An arginine on a helix of adenine phosphoribosyltransferase, from unclassified Betaproteobacteria, marks the site in question, alongside a tyrosine-rich strand and several loops. The starting design is a 76-residue minibinder with a strand laid along that target strand. All structures and binding effects here are computed predictions, with no experimental measurements behind them.

Target sequence: MDTRSLIRKIPDYPSRGAVYYDLTTLLMDGAGFHALIDELAVRYGQLDIRKFVCMEWRGFVIGAALAYRLGAGFVPVRSLGALPGGTLSRAQDVGPVSERLQMSADAIAKGDRVVFVDDLLATGALSEAALTLVKDTGAEVVECCYVQEIVELGGRKRLEKRGLSVFSFFEYL

Starting binder: MEREAWEVLERRYRFAKEASPEAMKELEEIADELEEEGNKFLEENPDKYEALANEEKEEEDGDYVVTIRLFILKKN

Modelled complex:
Amino acid sequence: MDTRSLIRKIPDYPSRGAVYYDLTTLLMDGAGFHALIDELAVRYGQLDIRKFVCMEWRGFVIGAALAYRLGAGFVPVRSLGALPGGTLSRAQDVGPVSERLQMSADAIAKGDRVVFVDDLLATGALSEAALTLVKDTGAEVVECCYVQEIVELGGRKRLEKRGLSVFSFFEYL
Amino acid sequence: MEREAWEVLERRYRFAKEASPEAMKELEEIADELEEEGNKFLEENPDKYEALANEEKEEEDGDYVVTIRLFILKKN
Repeated sequence: MDTRSLIRKIPDYPSRGAVYYDLTTLLMDGAGFHALIDELAVRYGQLDIRKFVCMEWRGFVIGAALAYRLGAGFVPVRSLGALPGGTLSRAQDVGPVSERLQMSADAIAKGDRVVFVDDLLATGALSEAALTLVKDTGAEVVECCYVQEIVELGGRKRLEKRGLSVFSFFEYL
Repeated sequence: MEREAWEVLERRYRFAKEASPEAMKELEEIADELEEEGNKFLEENPDKYEALANEEKEEEDGDYVVTIRLFILKKN
């Protein structure tokens, strides 16, 4: 079964003439989602992974399922932002998203073997910023794991230059 | 040819309808800055890729919920 075929192409979204690859159509298919997680679990099941460190929000879905499946911890990486319900501060959301990522300080112990998880690898800029937070804990980043990769945007090479191993389930050339 | 697109990130905001005009203006500025950041990251591929942010507003129990999404689009 080619699980890529379960990713629905949405015409004219987000703009006229575009075709949007909607990952959620794979996720909502129980057999497809199960097969994806099974393959990733085979890859990581013998590597003593203590934590799956996951980008908000689609990385949460993949990484939480893996963490549960393998008996590892789930660690979210989230973006800082103003909370609605009163005052929005432009200063809290001004500047690069890469400089506004956060992770709980005590989520990863020094020496923990971790896998970084997201749904898409493009330029690698956001991943690189998140991985700086992870490396500052003293974790051993075993691999960066993605469902989709836009190969020509060079994110893989960016991360490999930092000494990181990259795995992508689907590649767009 | 179809212009392929992928979602990079998504932010959700909830606010009371009474705060709506000021909140919407700030969210529009946030969306513009996300789009600009995305295009800055794509500047090594400016003829082939661009970034676009959009905003979708919904009403829920006396509040507005706004979702801002950043996309990468292939130009050709």

Mutations are always in the binder. Each variant is made from the best design so far, called the template, and compared with it.

## Positions 3 and 4

Does R3L+E4F help, hurt or make no difference? It is predicted to hurt. On the binder's first strand, L3 keeps the backbone hydrogen bond to target V19, adds one to G17 and rests against A18. F4 touches target V19 and Y21 but cannot make the hydrogen bond E4 offers Y21. Farther off, binder E37 loses contacts with target V97 and S98. The lost polar bonds may outweigh the new contacts, though neither mutation is tested alone.

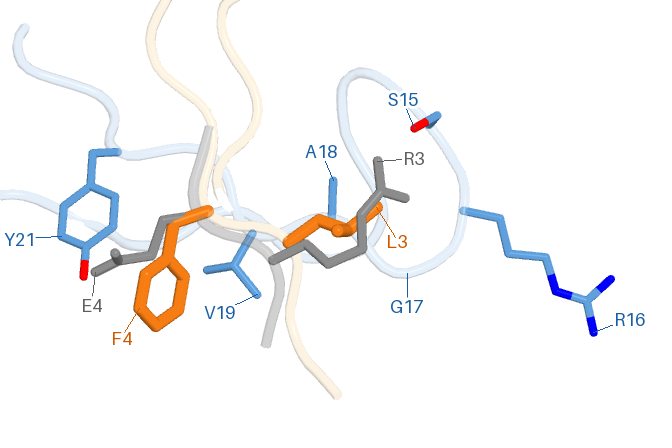
R3L+E4F beside target G17, A18, V19 and Y21, with old side chains gray, new ones orange and target residues blue. Here and below, any dashes link polar atoms that lie close in one sampled model; the description keeps to bonds found in a majority of the models.

## Positions 3 and 15

Could you tell me whether R3V+F15E improves affinity? No, predicted affinity drops sharply, and the binder no longer has a reliable placement. In the template, R3 lies against target G17 and pairs its backbone with V19, while F15, farther along the same strand, makes no lasting target contact. Valine might upset the pairing, or glutamate the binder's own fold; the two cannot be separated.

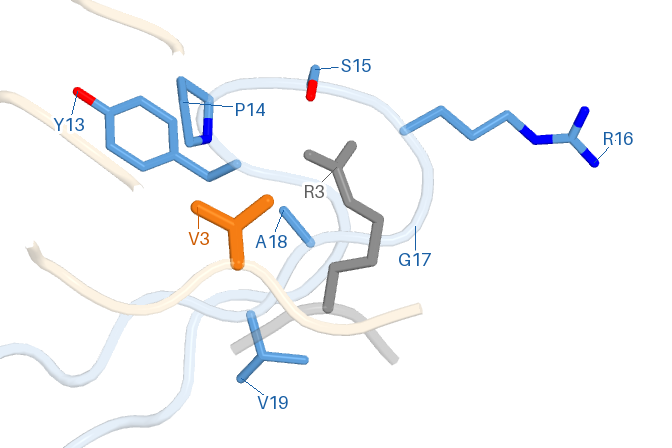
R3V beside the target stretch from Y13 to V19.

## Positions 15 and 71

Is F15W+F71Y a better, worse or equivalent binder? A worse one, by prediction. W15, like F15, stays clear of the target. On the third strand, Y71 keeps the phenylalanine's contacts with target Y13, P14 and Y20 and adds a hydrogen bond to Y13. Meanwhile binder E56 loses its own bond to Y13, and L9 leaves target V97. The new hydroxyl may merely replace an existing partner, and W15 could also contribute.

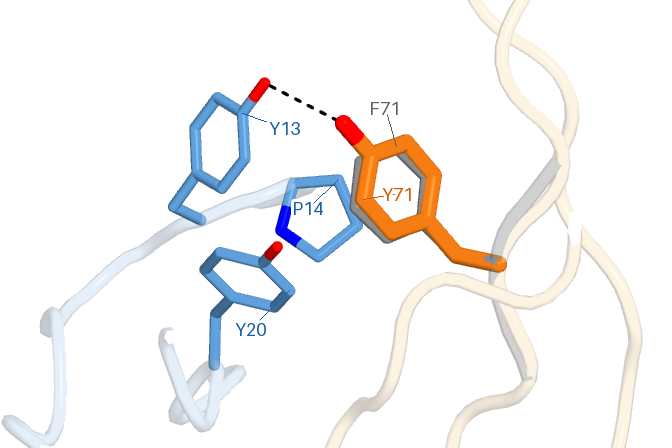
F71Y among target Y13, P14 and Y20.

## Positions 4 and 71

How does E4L+F71L change binding? It erodes predicted binding. L4 still touches target Y21 but gives up the hydrogen bond. L71 reaches only target P14, whereas the broader phenylalanine ring also meets Y13 and Y20. Binder N54 gains a bond to Y13, but W6 loses touch with Y21. Either mutation could be responsible.

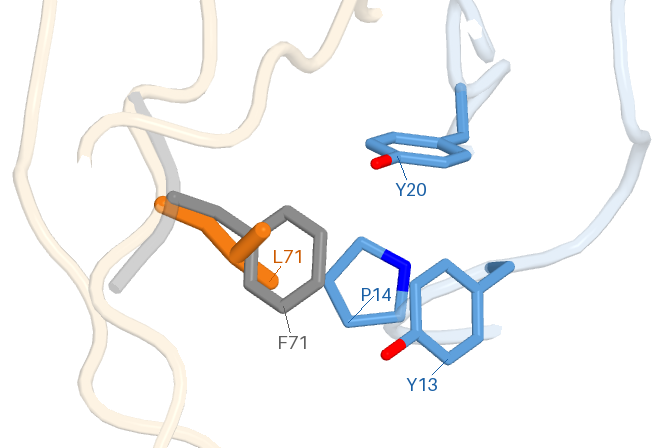
F71L near target Y13, P14 and Y20.

## Position 5

Does A5K help or hurt? It is predicted to hurt badly, leaving no dependable bound arrangement. Binder A5 sits at the heart of the strand pairing, its backbone bonded to target V19 and Y21 and its methyl group against Y20. A long, charged lysine probably cannot fit without prying the strands apart.

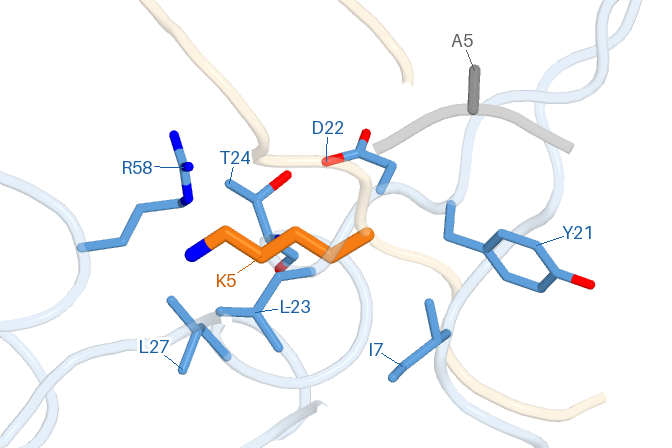
A5K laid onto the earlier design's pose, near target Y21, D22, L23 and R58.

## Positions 4 and 42

Would E4H+L42D improve affinity? No, predicted affinity is about steady. H4 preserves both the contact and the hydrogen bond with target Y21, unlike the phenylalanine and leucine tried there. On the binder's helix, D42 loses the leucine's contact with target L153, while E33 gains a salt bridge to target R100. Position 42 seems tolerant, unless gains elsewhere mask a cost.

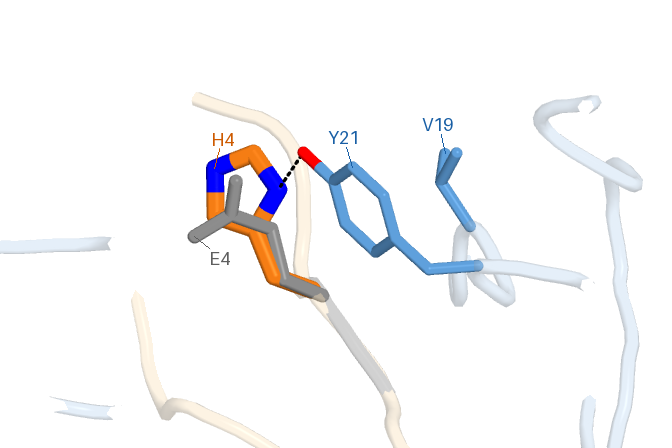
E4H beside target V19 and Y21.

## A tryptophan at position 5

Is A5W better, worse or equivalent? Far worse in the prediction, again with no trustworthy placement. Tryptophan is uncharged but much bulkier than the alanine tucked against target Y20. Since it fares as lysine does, size is the likely shared problem.

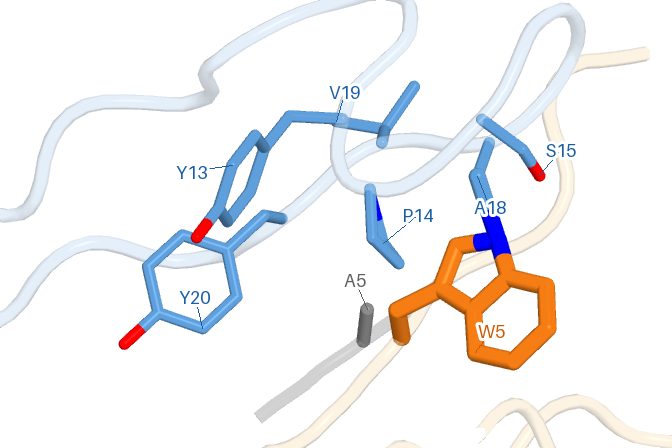
A5W near target Y13, P14, V19 and Y20.

## Positions 8 and 48

What does V8K+K48R do to binding? It leaves predicted binding much as it is. Binder V8 only grazes target R58 and L126; the longer K8 reaches the backbone of L120 with a hydrogen bond, while binder R11 loses its bond to target S79. In a binder loop, R48 keeps the lysine's salt bridge to target E152, as suits a swap that preserves positive charge.

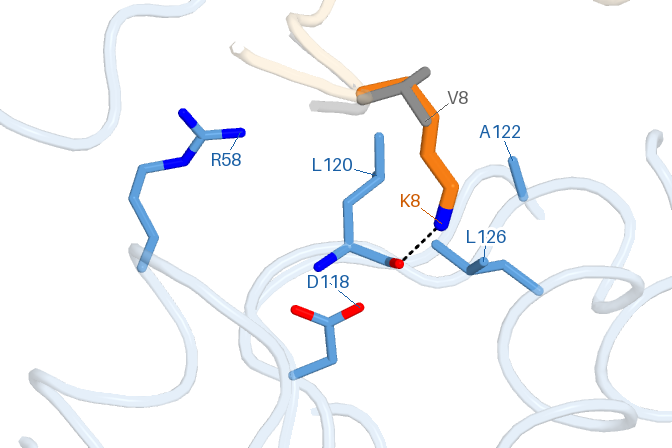
V8K near target R58, D118, L120, A122 and L126.

## Position 8

Does V8W help or hurt? Its predicted effect is neutral. The large ring reaches target A122, and binder R3 gains a hydrogen bond to target S15, but binder E37 and E56 lose bonds to target S98 and Y13. Position 8 appears to have room to spare, with little reward for filling it.

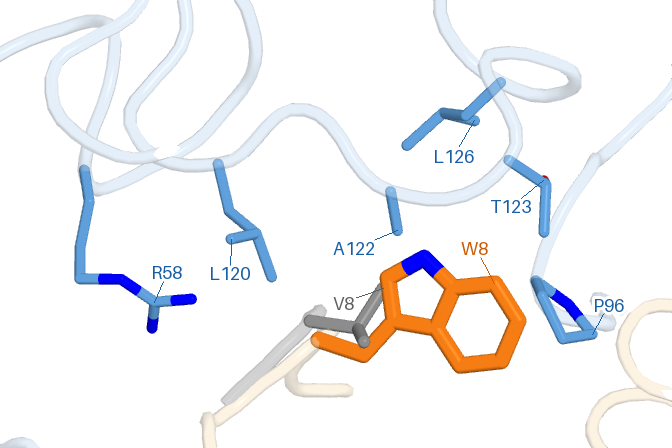
W8 in place of V8, among target R58, L120, A122 and L126.

## Positions 10 and 14

Can E10V+R14H improve affinity? No, predicted affinity drops. Both positions lie on the first strand. E10 rests against target W57 and hydrogen-bonds to it, whereas the short, nonpolar V10 hardly reaches it. H14 loses the arginine's faint contact with target G85. Losing the W57 interaction is a plausible cause, but R14H may share in it.

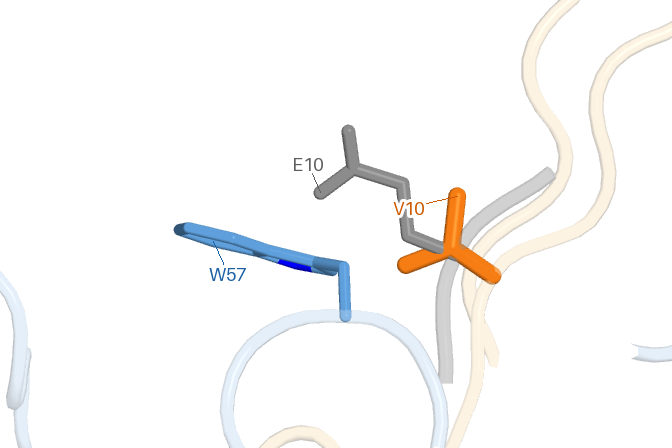
E10V beside target W57.

## Position 29

Is E29I better, worse or equivalent? Equivalent, as modelled. On the binder's helix, E29 forms a salt bridge with target R90, while I29 makes no consistent target contact. The bridge probably contributes little, as is common when water competes for charged groups. The template is still the starting design.

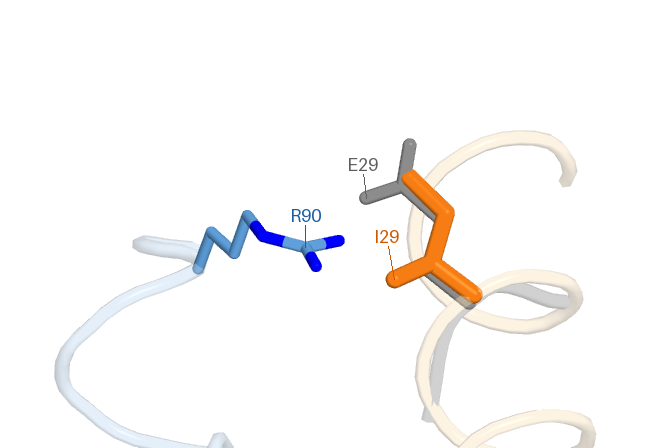
E29I near target R90.

## Position 7

How does E7L change binding? It boosts predicted binding, and this variant becomes the template. On the first strand, E7 has a hydrogen bond to target Y20 and a salt bridge to R58. L7 gives up both, yet still nestles against these residues and keeps its backbone bond to R58. Binder R11 also trades target S79 for the backbone of V97 and S98. Leucine may suit the tyrosine ring and the arginine's hydrocarbon stem while avoiding the cost of stripping water from a carboxylate.

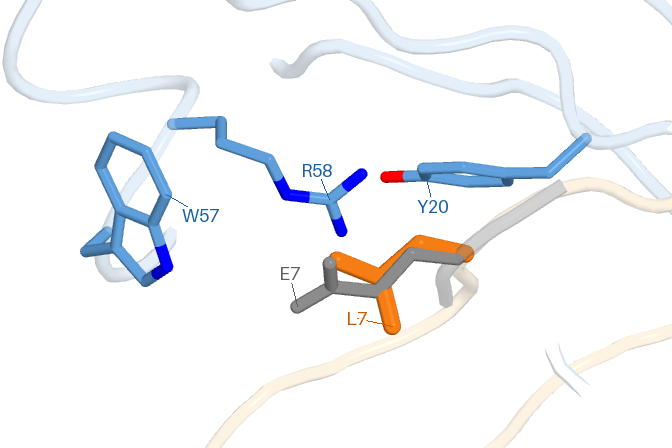
E7L beside target Y20, W57 and R58.

## Position 73

Does L73H help or hurt? It is predicted to hurt. On the third strand, L73 lies against target P14, a contact H73 does not sustain. Binder R11 also slips from the backbone of target V97 and S98 back to S79. The nonpolar proline ring probably suits leucine better than a polar histidine.

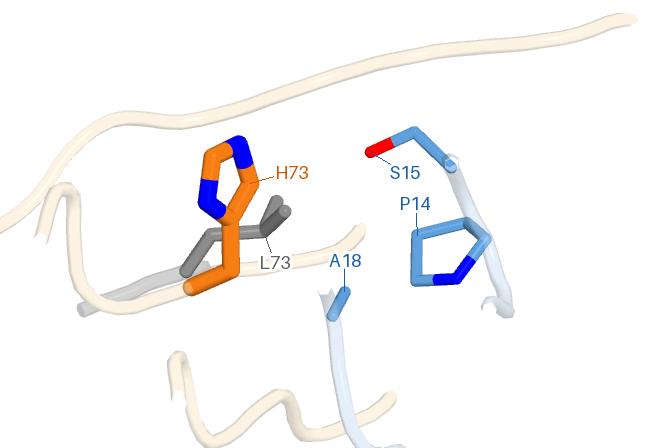
L73H near target P14, S15 and A18.

## Positions 41 and 54

Could you say whether F41D+N54I improves affinity? Yes, predicted affinity improves, and both mutations join E7L in the template. On the second strand, N54 only brushes target P14, while I54 sits against it, a natural nonpolar match. On the helix, D41 loses the phenylalanine's contact with target A125 and brings a negative charge near target E99, which does not explain a gain. N54I looks the likelier contributor, but no variant isolates it.

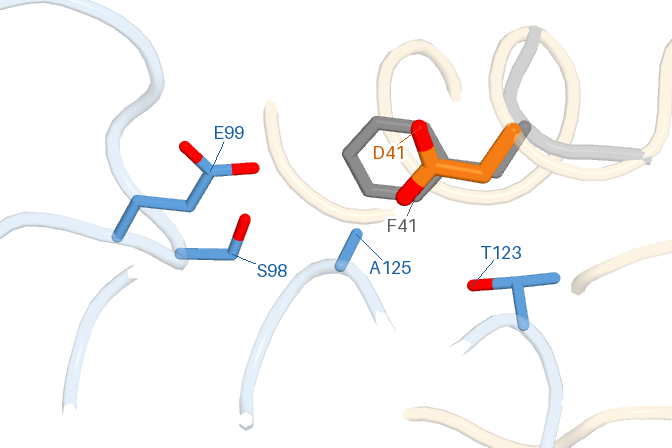
F41D near target S98, E99, T123 and A125.

## Positions 33 and 45

Is E33D+N45H better, worse or equivalent? Worse, by prediction. On the helix, the shorter D33 exchanges contact with target V97 for a salt bridge to R90. In the following loop, H45 keeps the asparagine's contact with target L153 and adds E152. Binder R11 loses its hold on target V97 and S98. Loosening that loop may outweigh the gains, though either mutation could be involved.

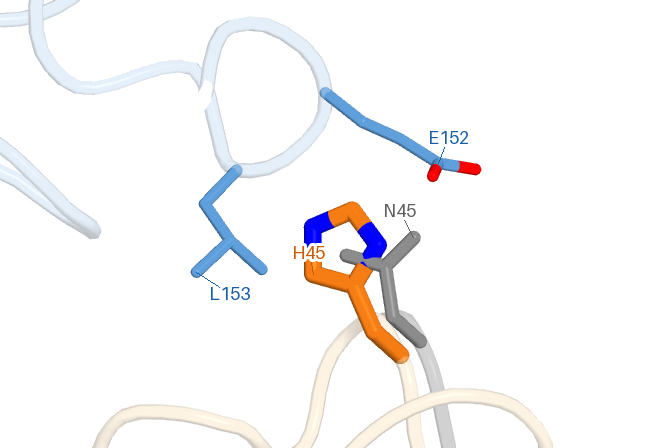
N45H beside target E152 and L153.

## The resulting design

The best design overall carries E7L+F41D+N54I. It is predicted to bind far better than the start, with a confidently modelled interface.

Final binder: MEREAWLVLERRYRFAKEASPEAMKELEEIADELEEEGNKDLEENPDKYEALAIEEKEEEDGDYVVTIRLFILKKN

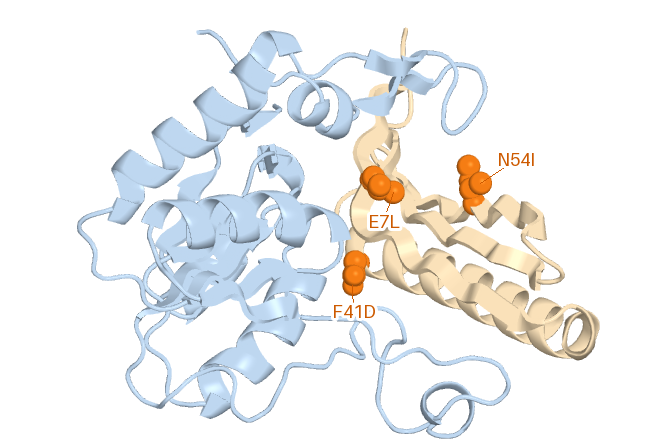
The whole final complex, with the target pale blue, the binder pale orange and side chains that differ from the start as orange spheres.

## What does this target want from a binder?

The predictions favor a strand whose backbone pairs with target G17, V19 and Y21. Binder position 5 should stay small, avoiding lysine and tryptophan, and position 4 appears to prefer a hydrogen-bonding partner for target Y21, such as glutamate or histidine. Leucine is favored over glutamate at 7, against target Y20 and R58. Binder W6, never varied, lies against target Y21, L120, I150 and Y172.

Around target P14, the predictions favor nonpolar side chains: binder L52, I54, F71 and L73. Histidine at 73 is disfavored, as are the paired mutations that shrink F71 or add a hydroxyl to it. The final model also holds the target's V97–S98 loop through binder R11, E33, L34 and E37, and meets target E152 and L153 through K48, Y49 and their neighbors.

Binder positions 8 and 29 look permissive, and 48 accepts either lysine or arginine. An extra hydrogen bond or salt bridge does not by itself promise stronger predicted binding, especially if it comes at the expense of these close contacts.